Nanobody variants against a Bacillales RNA polymerase sigma factor

The target was an RNA polymerase sigma factor from Bacillales, possibly a single domain of it. The site was a helical surface mixing aromatic and aliphatic side chains with polar and charged ones. All structures and binding outcomes here were computed, and none was measured.

Target sequence: MELEEEIELIAQAQRGDSDALAKLFHYHYSFLFKYCIKITLNKELTEDLVQDTFLKGIVYIRNYDGTSKFSSWLITIASRLYTDQLRKKKRERFWLKNQREQHRRKLKWDAVKEGLDWSDVMEAFSELEEEIRMPVLLKHYYGFRYEEIAEMLSLREGTVKSRVHNGLKKLRKELAENERAK

Starting nanobody: EVQLLESGGGEVQPGGSLRLSCAASGFAIVKYIMSWYRQAPGKQREWVSIISASGYTLYAESVKGRFTISRDNAKNTLYLQMSSLRAEDTAVYYCARPNGTGIESFLPPMGYWGQGTLVTVKP

Residues are numbered sequentially along each chain, not by an antibody scheme. In the starting model, the binder's CDR2 loop lay against target Asp48, Asp52, Leu55 and Val59, while its CDR3 loop reached target Phe25, His26, Tyr29 and Phe54. Each round mutated the incumbent, the best binder so far.

It seemed that Y56A and I103L, when placed in the starting design, were strongly unfavorable to predicted binding. Binder Tyr56 had rested on target Asp52, Lys56 and Leu81, and binder Ile103 on target Phe25, His26 and Tyr29. The variant could not be placed reliably on the target. Losing the tyrosine ring was a plausible cause, but this round did not separate the mutations, and both were dropped.

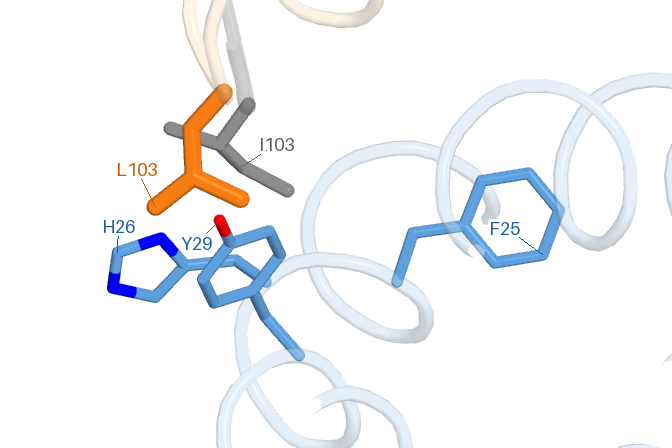
I103L beside target Phe25, His26 and Tyr29, with the old side chain gray, the new one orange and target residues blue. Here and below, any dashes link polar atoms that lie close in one sampled model; the text counts only contacts that most of the models share.

After I50L and L58F, the predicted affinity was about the same. Binder position 50 met target Leu55 with either side chain, while binder Phe58 kept the leucine's contacts with target Leu55 and Val59 and added Lys56. These hydrophobic swaps apparently preserved the packing without improving it, and the starting design remained the incumbent.

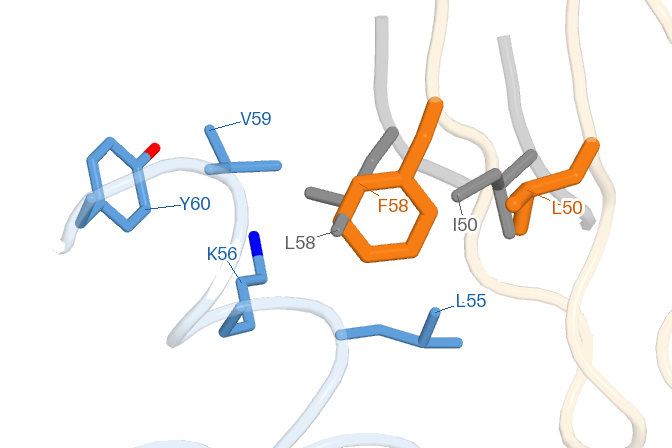
L58F and I50L with target Leu55, Lys56, Val59 and Tyr60.

Following E104F, the nanobody was predicted to bind much more strongly. The glutamate had made no lasting contact, whereas the phenylalanine settled against target Phe25, His26, Tyr29 and Phe54. This largely aromatic patch probably suited a nonpolar ring better than a carboxylate, which is costly to remove from water. Nearby, binder Ile103 traded target Phe25 for Glu47. The backbones of binder Gly102 and Ile103 gained hydrogen bonds to target Gln51, while that of binder Ala53 lost its own. E104F was carried forward.

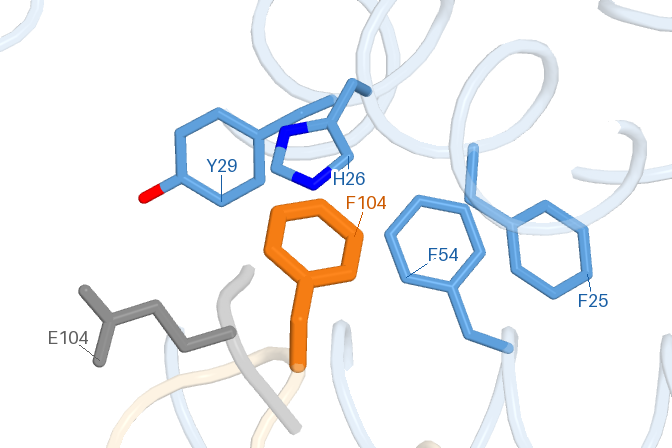
E104F with target Phe25, His26, Tyr29 and Phe54.

The call for I33F was that predicted binding was sharply down. In CDR1, binder Ile33 had contacted target Gln51, and the phenylalanine reached Leu55 as well. Among other shifts, binder Ile103, Phe104 and Phe106 lost target Glu47, Tyr29 and Phe25, respectively. The bulky ring may have disturbed the seating of CDR3, and it was not kept.

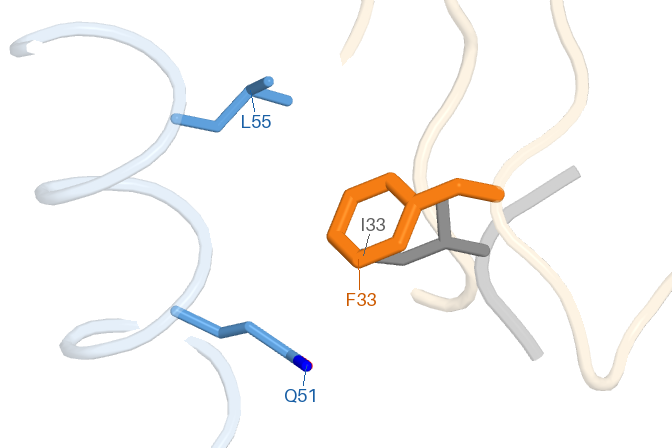
I33F with target Gln51 and Leu55.

Against this target, the S52R variant was modelled as a far worse binder than the incumbent. Binder Ser52 had hydrogen-bonded to target Asp52. Arginine formed salt bridges with target Asp48 and Asp52, but binder Ser54 lost its hold on both, and binder Lys64 came near the like charge of target Lys56. The long side chain seemingly disrupted more than its charge pairing repaid, so serine stayed.

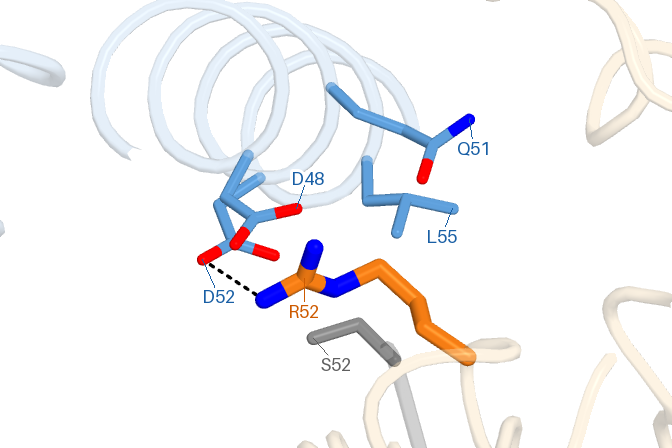
S52R with target Asp48, Gln51, Asp52 and Leu55.

It seemed that I33Q and S54H, when placed in the incumbent, were unfavorable to predicted binding. Binder Gln33 only grazed target Gln51, where isoleucine had packed. Binder His54 kept the serine's hydrogen bond to target Asp52 and added one to Asp48, but binder Ser52 lost its bond to that same Asp52. Either looser packing or crowding in CDR2 could have been responsible, and the pair was discarded.

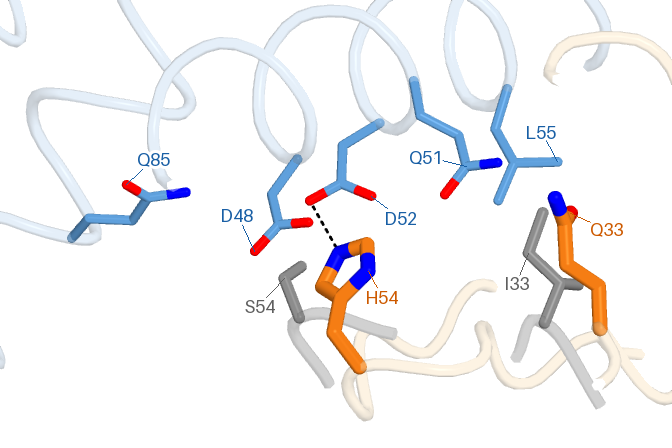
S54H and I33Q with target Asp48, Gln51, Asp52, Leu55 and Gln85.

After F106W, the computed affinity was lower. Binder Phe106 had sat among target Phe25, Gln51, Phe54, Leu55 and Ile58. Tryptophan kept the hydrophobic partners but exchanged target Gln51 for Leu21, and binder Ile103 lost its backbone bond to target Gln51. The pocket probably fitted the smaller ring better, and phenylalanine was retained.

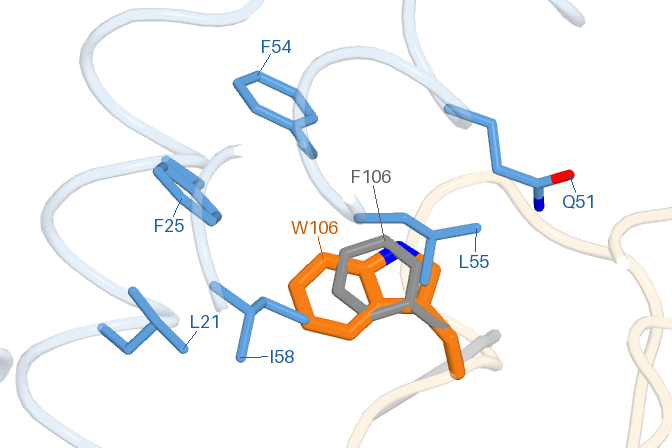
F106W with target Leu21, Phe25, Gln51, Phe54, Leu55 and Ile58.

Following F104Y and L107E, the nanobody was expected to bind more weakly. Binder Tyr104 hydrogen-bonded to target His26 but gave up the phenylalanine's packing against target Phe25, Tyr29 and Phe54. Binder Glu107 hardly reached target Ala22, on which the leucine had rested. Both mutations added polarity to a mostly nonpolar contact, a likely cost that could not be assigned to either alone. Neither was kept.

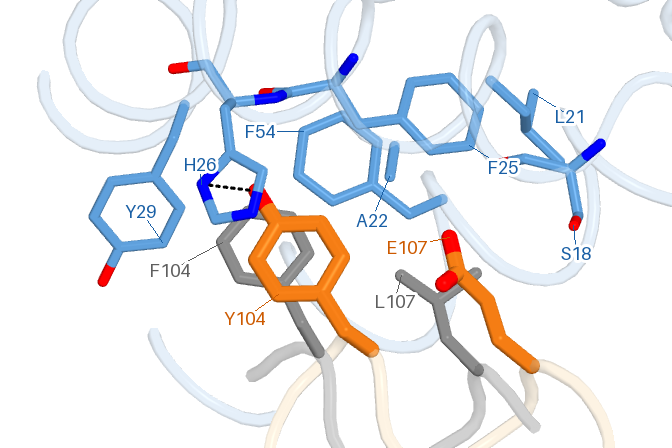
F104Y and L107E with target Ser18, Leu21, Ala22, Phe25, His26, Tyr29 and Phe54.

The call for G102D was that predicted binding was essentially flat. The aspartate in CDR3 found no stable partner, and the backbone hydrogen bonds from binder positions 102 and 103 to target Gln51 disappeared. The contacts did not explain why this cost so little, but it suggested that losing those bonds was not the main trouble in earlier rounds. The incumbent stood.

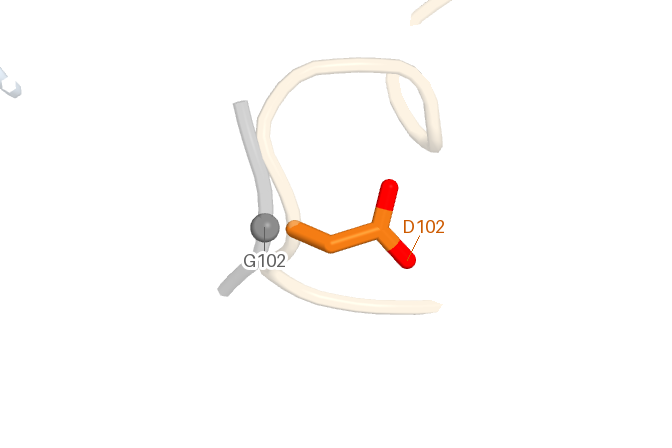
G102D, with no target residue near enough to be drawn.

Against this target, the Y56R variant was predicted to be a far worse binder than the incumbent. The tyrosine's packing against target Asp52, Lys56 and Leu81 gave way to a complex too uncertain to interpret. A positive charge may have been unwelcome beside the target's lysine and leucine, despite the nearby aspartate. The mutation was dropped.

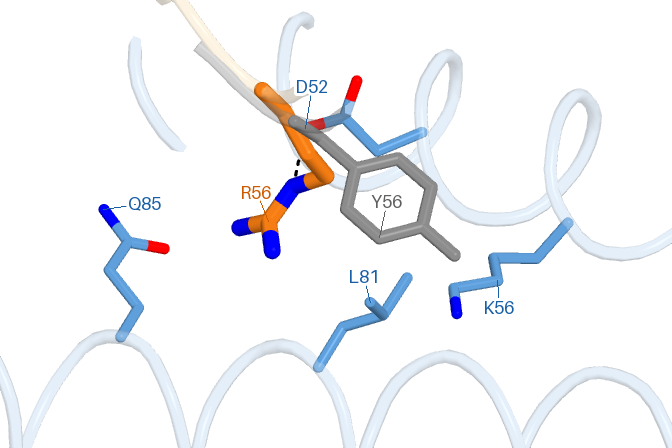
Y56R with target Asp52, Lys56, Leu81 and Gln85.

It seemed that L58N, when placed in the incumbent, was unfavorable to modelled binding. Binder Leu58 had lain against target Leu55 and Val59, whereas asparagine merely brushed them and Lys56. Together with the earlier tolerance of phenylalanine, this suggested that the position needed a hydrophobic side chain. Leucine stayed.

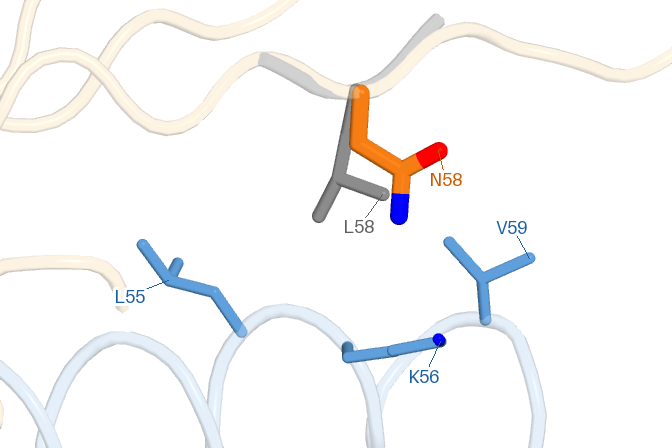
L58N with target Leu55, Lys56 and Val59.

After I33L and Y56L, the predicted affinity was higher. Binder position 33 went from packing against target Gln51 to lightly touching Leu55. Binder Leu56 kept the tyrosine's contacts with target Asp52 and Lys56, though not Leu81 in this model, and binder Ser105 gained a hydrogen bond to target Gln51. That bond may have helped, but neither mutation could be credited alone. Both were carried forward, position 56 evidently not requiring a ring.

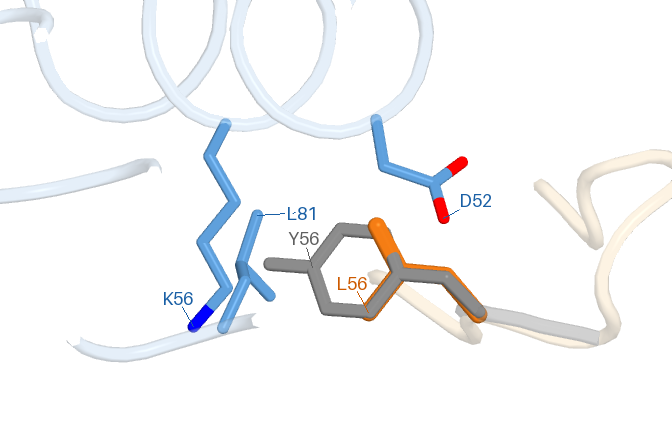
Y56L with target Asp52, Lys56 and Leu81.

Following I50W, the nanobody was modelled as binding more strongly. In the incumbent's CDR2, Ile50 had only skimmed target Leu55, whereas tryptophan pressed against both Leu55 and Ile58. The large indole probably filled space over this hydrophobic stretch that isoleucine, and the leucine tried earlier, had left open. I50W joined the incumbent.

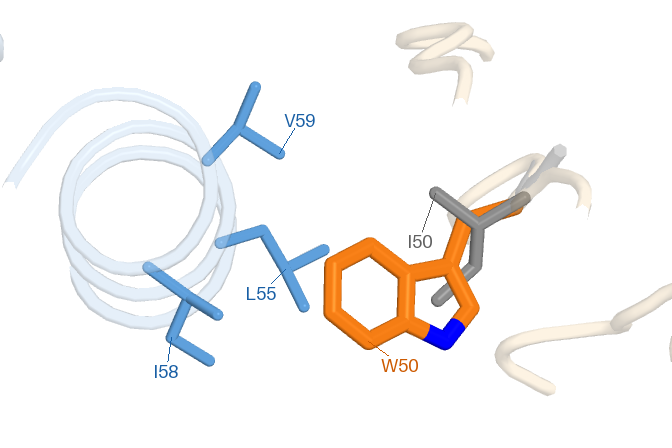
I50W with target Leu55, Ile58 and Val59.

The call for Y59G was that computed binding was about flat. Binder Tyr59 had made only glancing contact with target Val59, and glycine made no lasting contact at all. Binder Lys64 also lost its hydrogen bond to target Tyr60. Both interactions appeared dispensable, but without a gain the incumbent was unchanged.

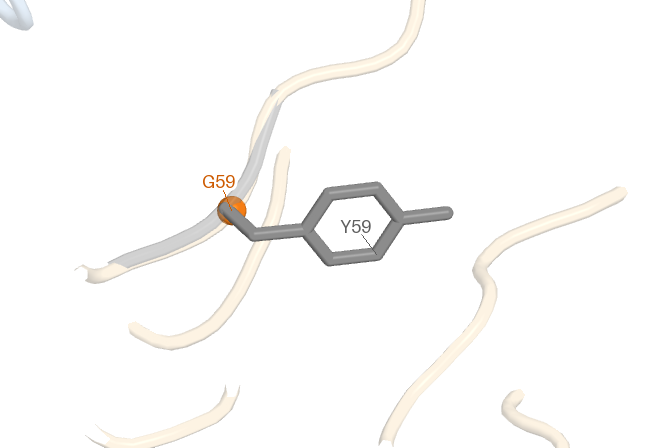
Y59G, with no target residue close enough to be shown.

Against this target, the variant with W50I and I103L was a worse predicted binder than the incumbent. Back at isoleucine, binder position 50 kept target Leu55 but lost Ile58. Binder Leu103 held target Tyr29, Val50, Gln51 and Phe54 but lost Glu47, and binder Phe104 lost target Tyr29. Undoing the favorable tryptophan could account for the decline, leaving the effect of I103L unresolved. Neither mutation was kept.

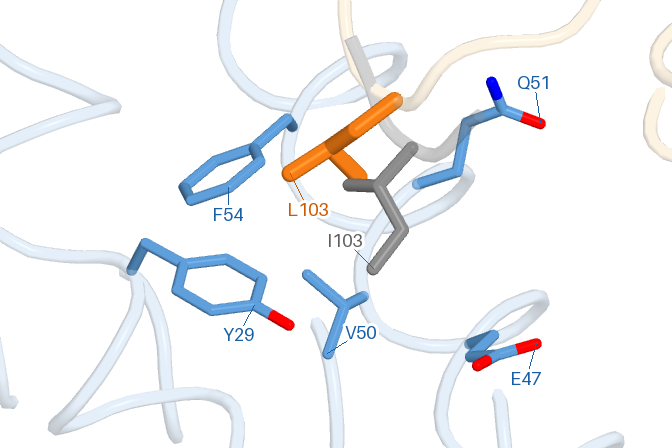
I103L with target Tyr29, Glu47, Val50, Gln51 and Phe54.

The best design overall carried I33L, I50W, Y56L and E104F. It was predicted to bind far better than the start, with a confidently modelled interface.

Final sequence: EVQLLESGGGEVQPGGSLRLSCAASGFAIVKYLMSWYRQAPGKQREWVSWISASGLTLYAESVKGRFTISRDNAKNTLYLQMSSLRAEDTAVYYCARPNGTGIFSFLPPMGYWGQGTLVTVKP

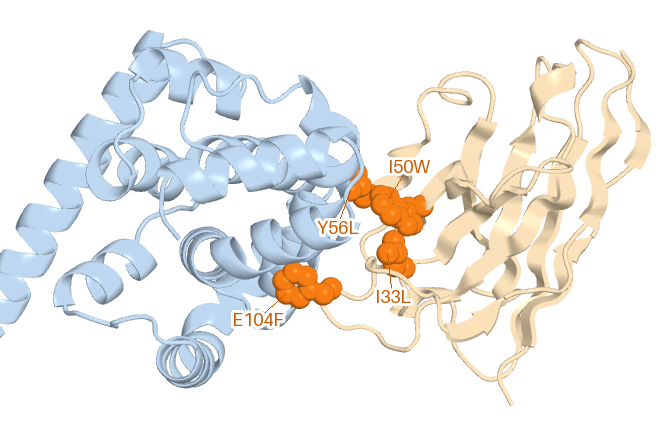
The final complex, with the target pale blue, the binder pale orange and the side chains changed by I33L, I50W, Y56L and E104F as orange spheres.

Overall, the predictions favored well-fitted hydrophobic side chains on adjoining patches of the target. In CDR3, binder Phe104 and Phe106, alongside Ile103, covered the region around target Phe25, Tyr29 and Phe54. In CDR2, tryptophan at 50 and substantial, largely nonpolar residues such as leucine at 56 and 58 covered the helix around target Leu55, Lys56, Ile58 and Val59. Small serines at binder positions 52 and 54 suited target Asp48 and Asp52, and an aliphatic residue suited binder position 33. In the binder, the predictions disfavored extra bulk at 33 or 106, arginine at 52 or 56, and polar residues at 58 or at 104 and 107 together, even where a mutation brought new hydrogen bonds or salt bridges.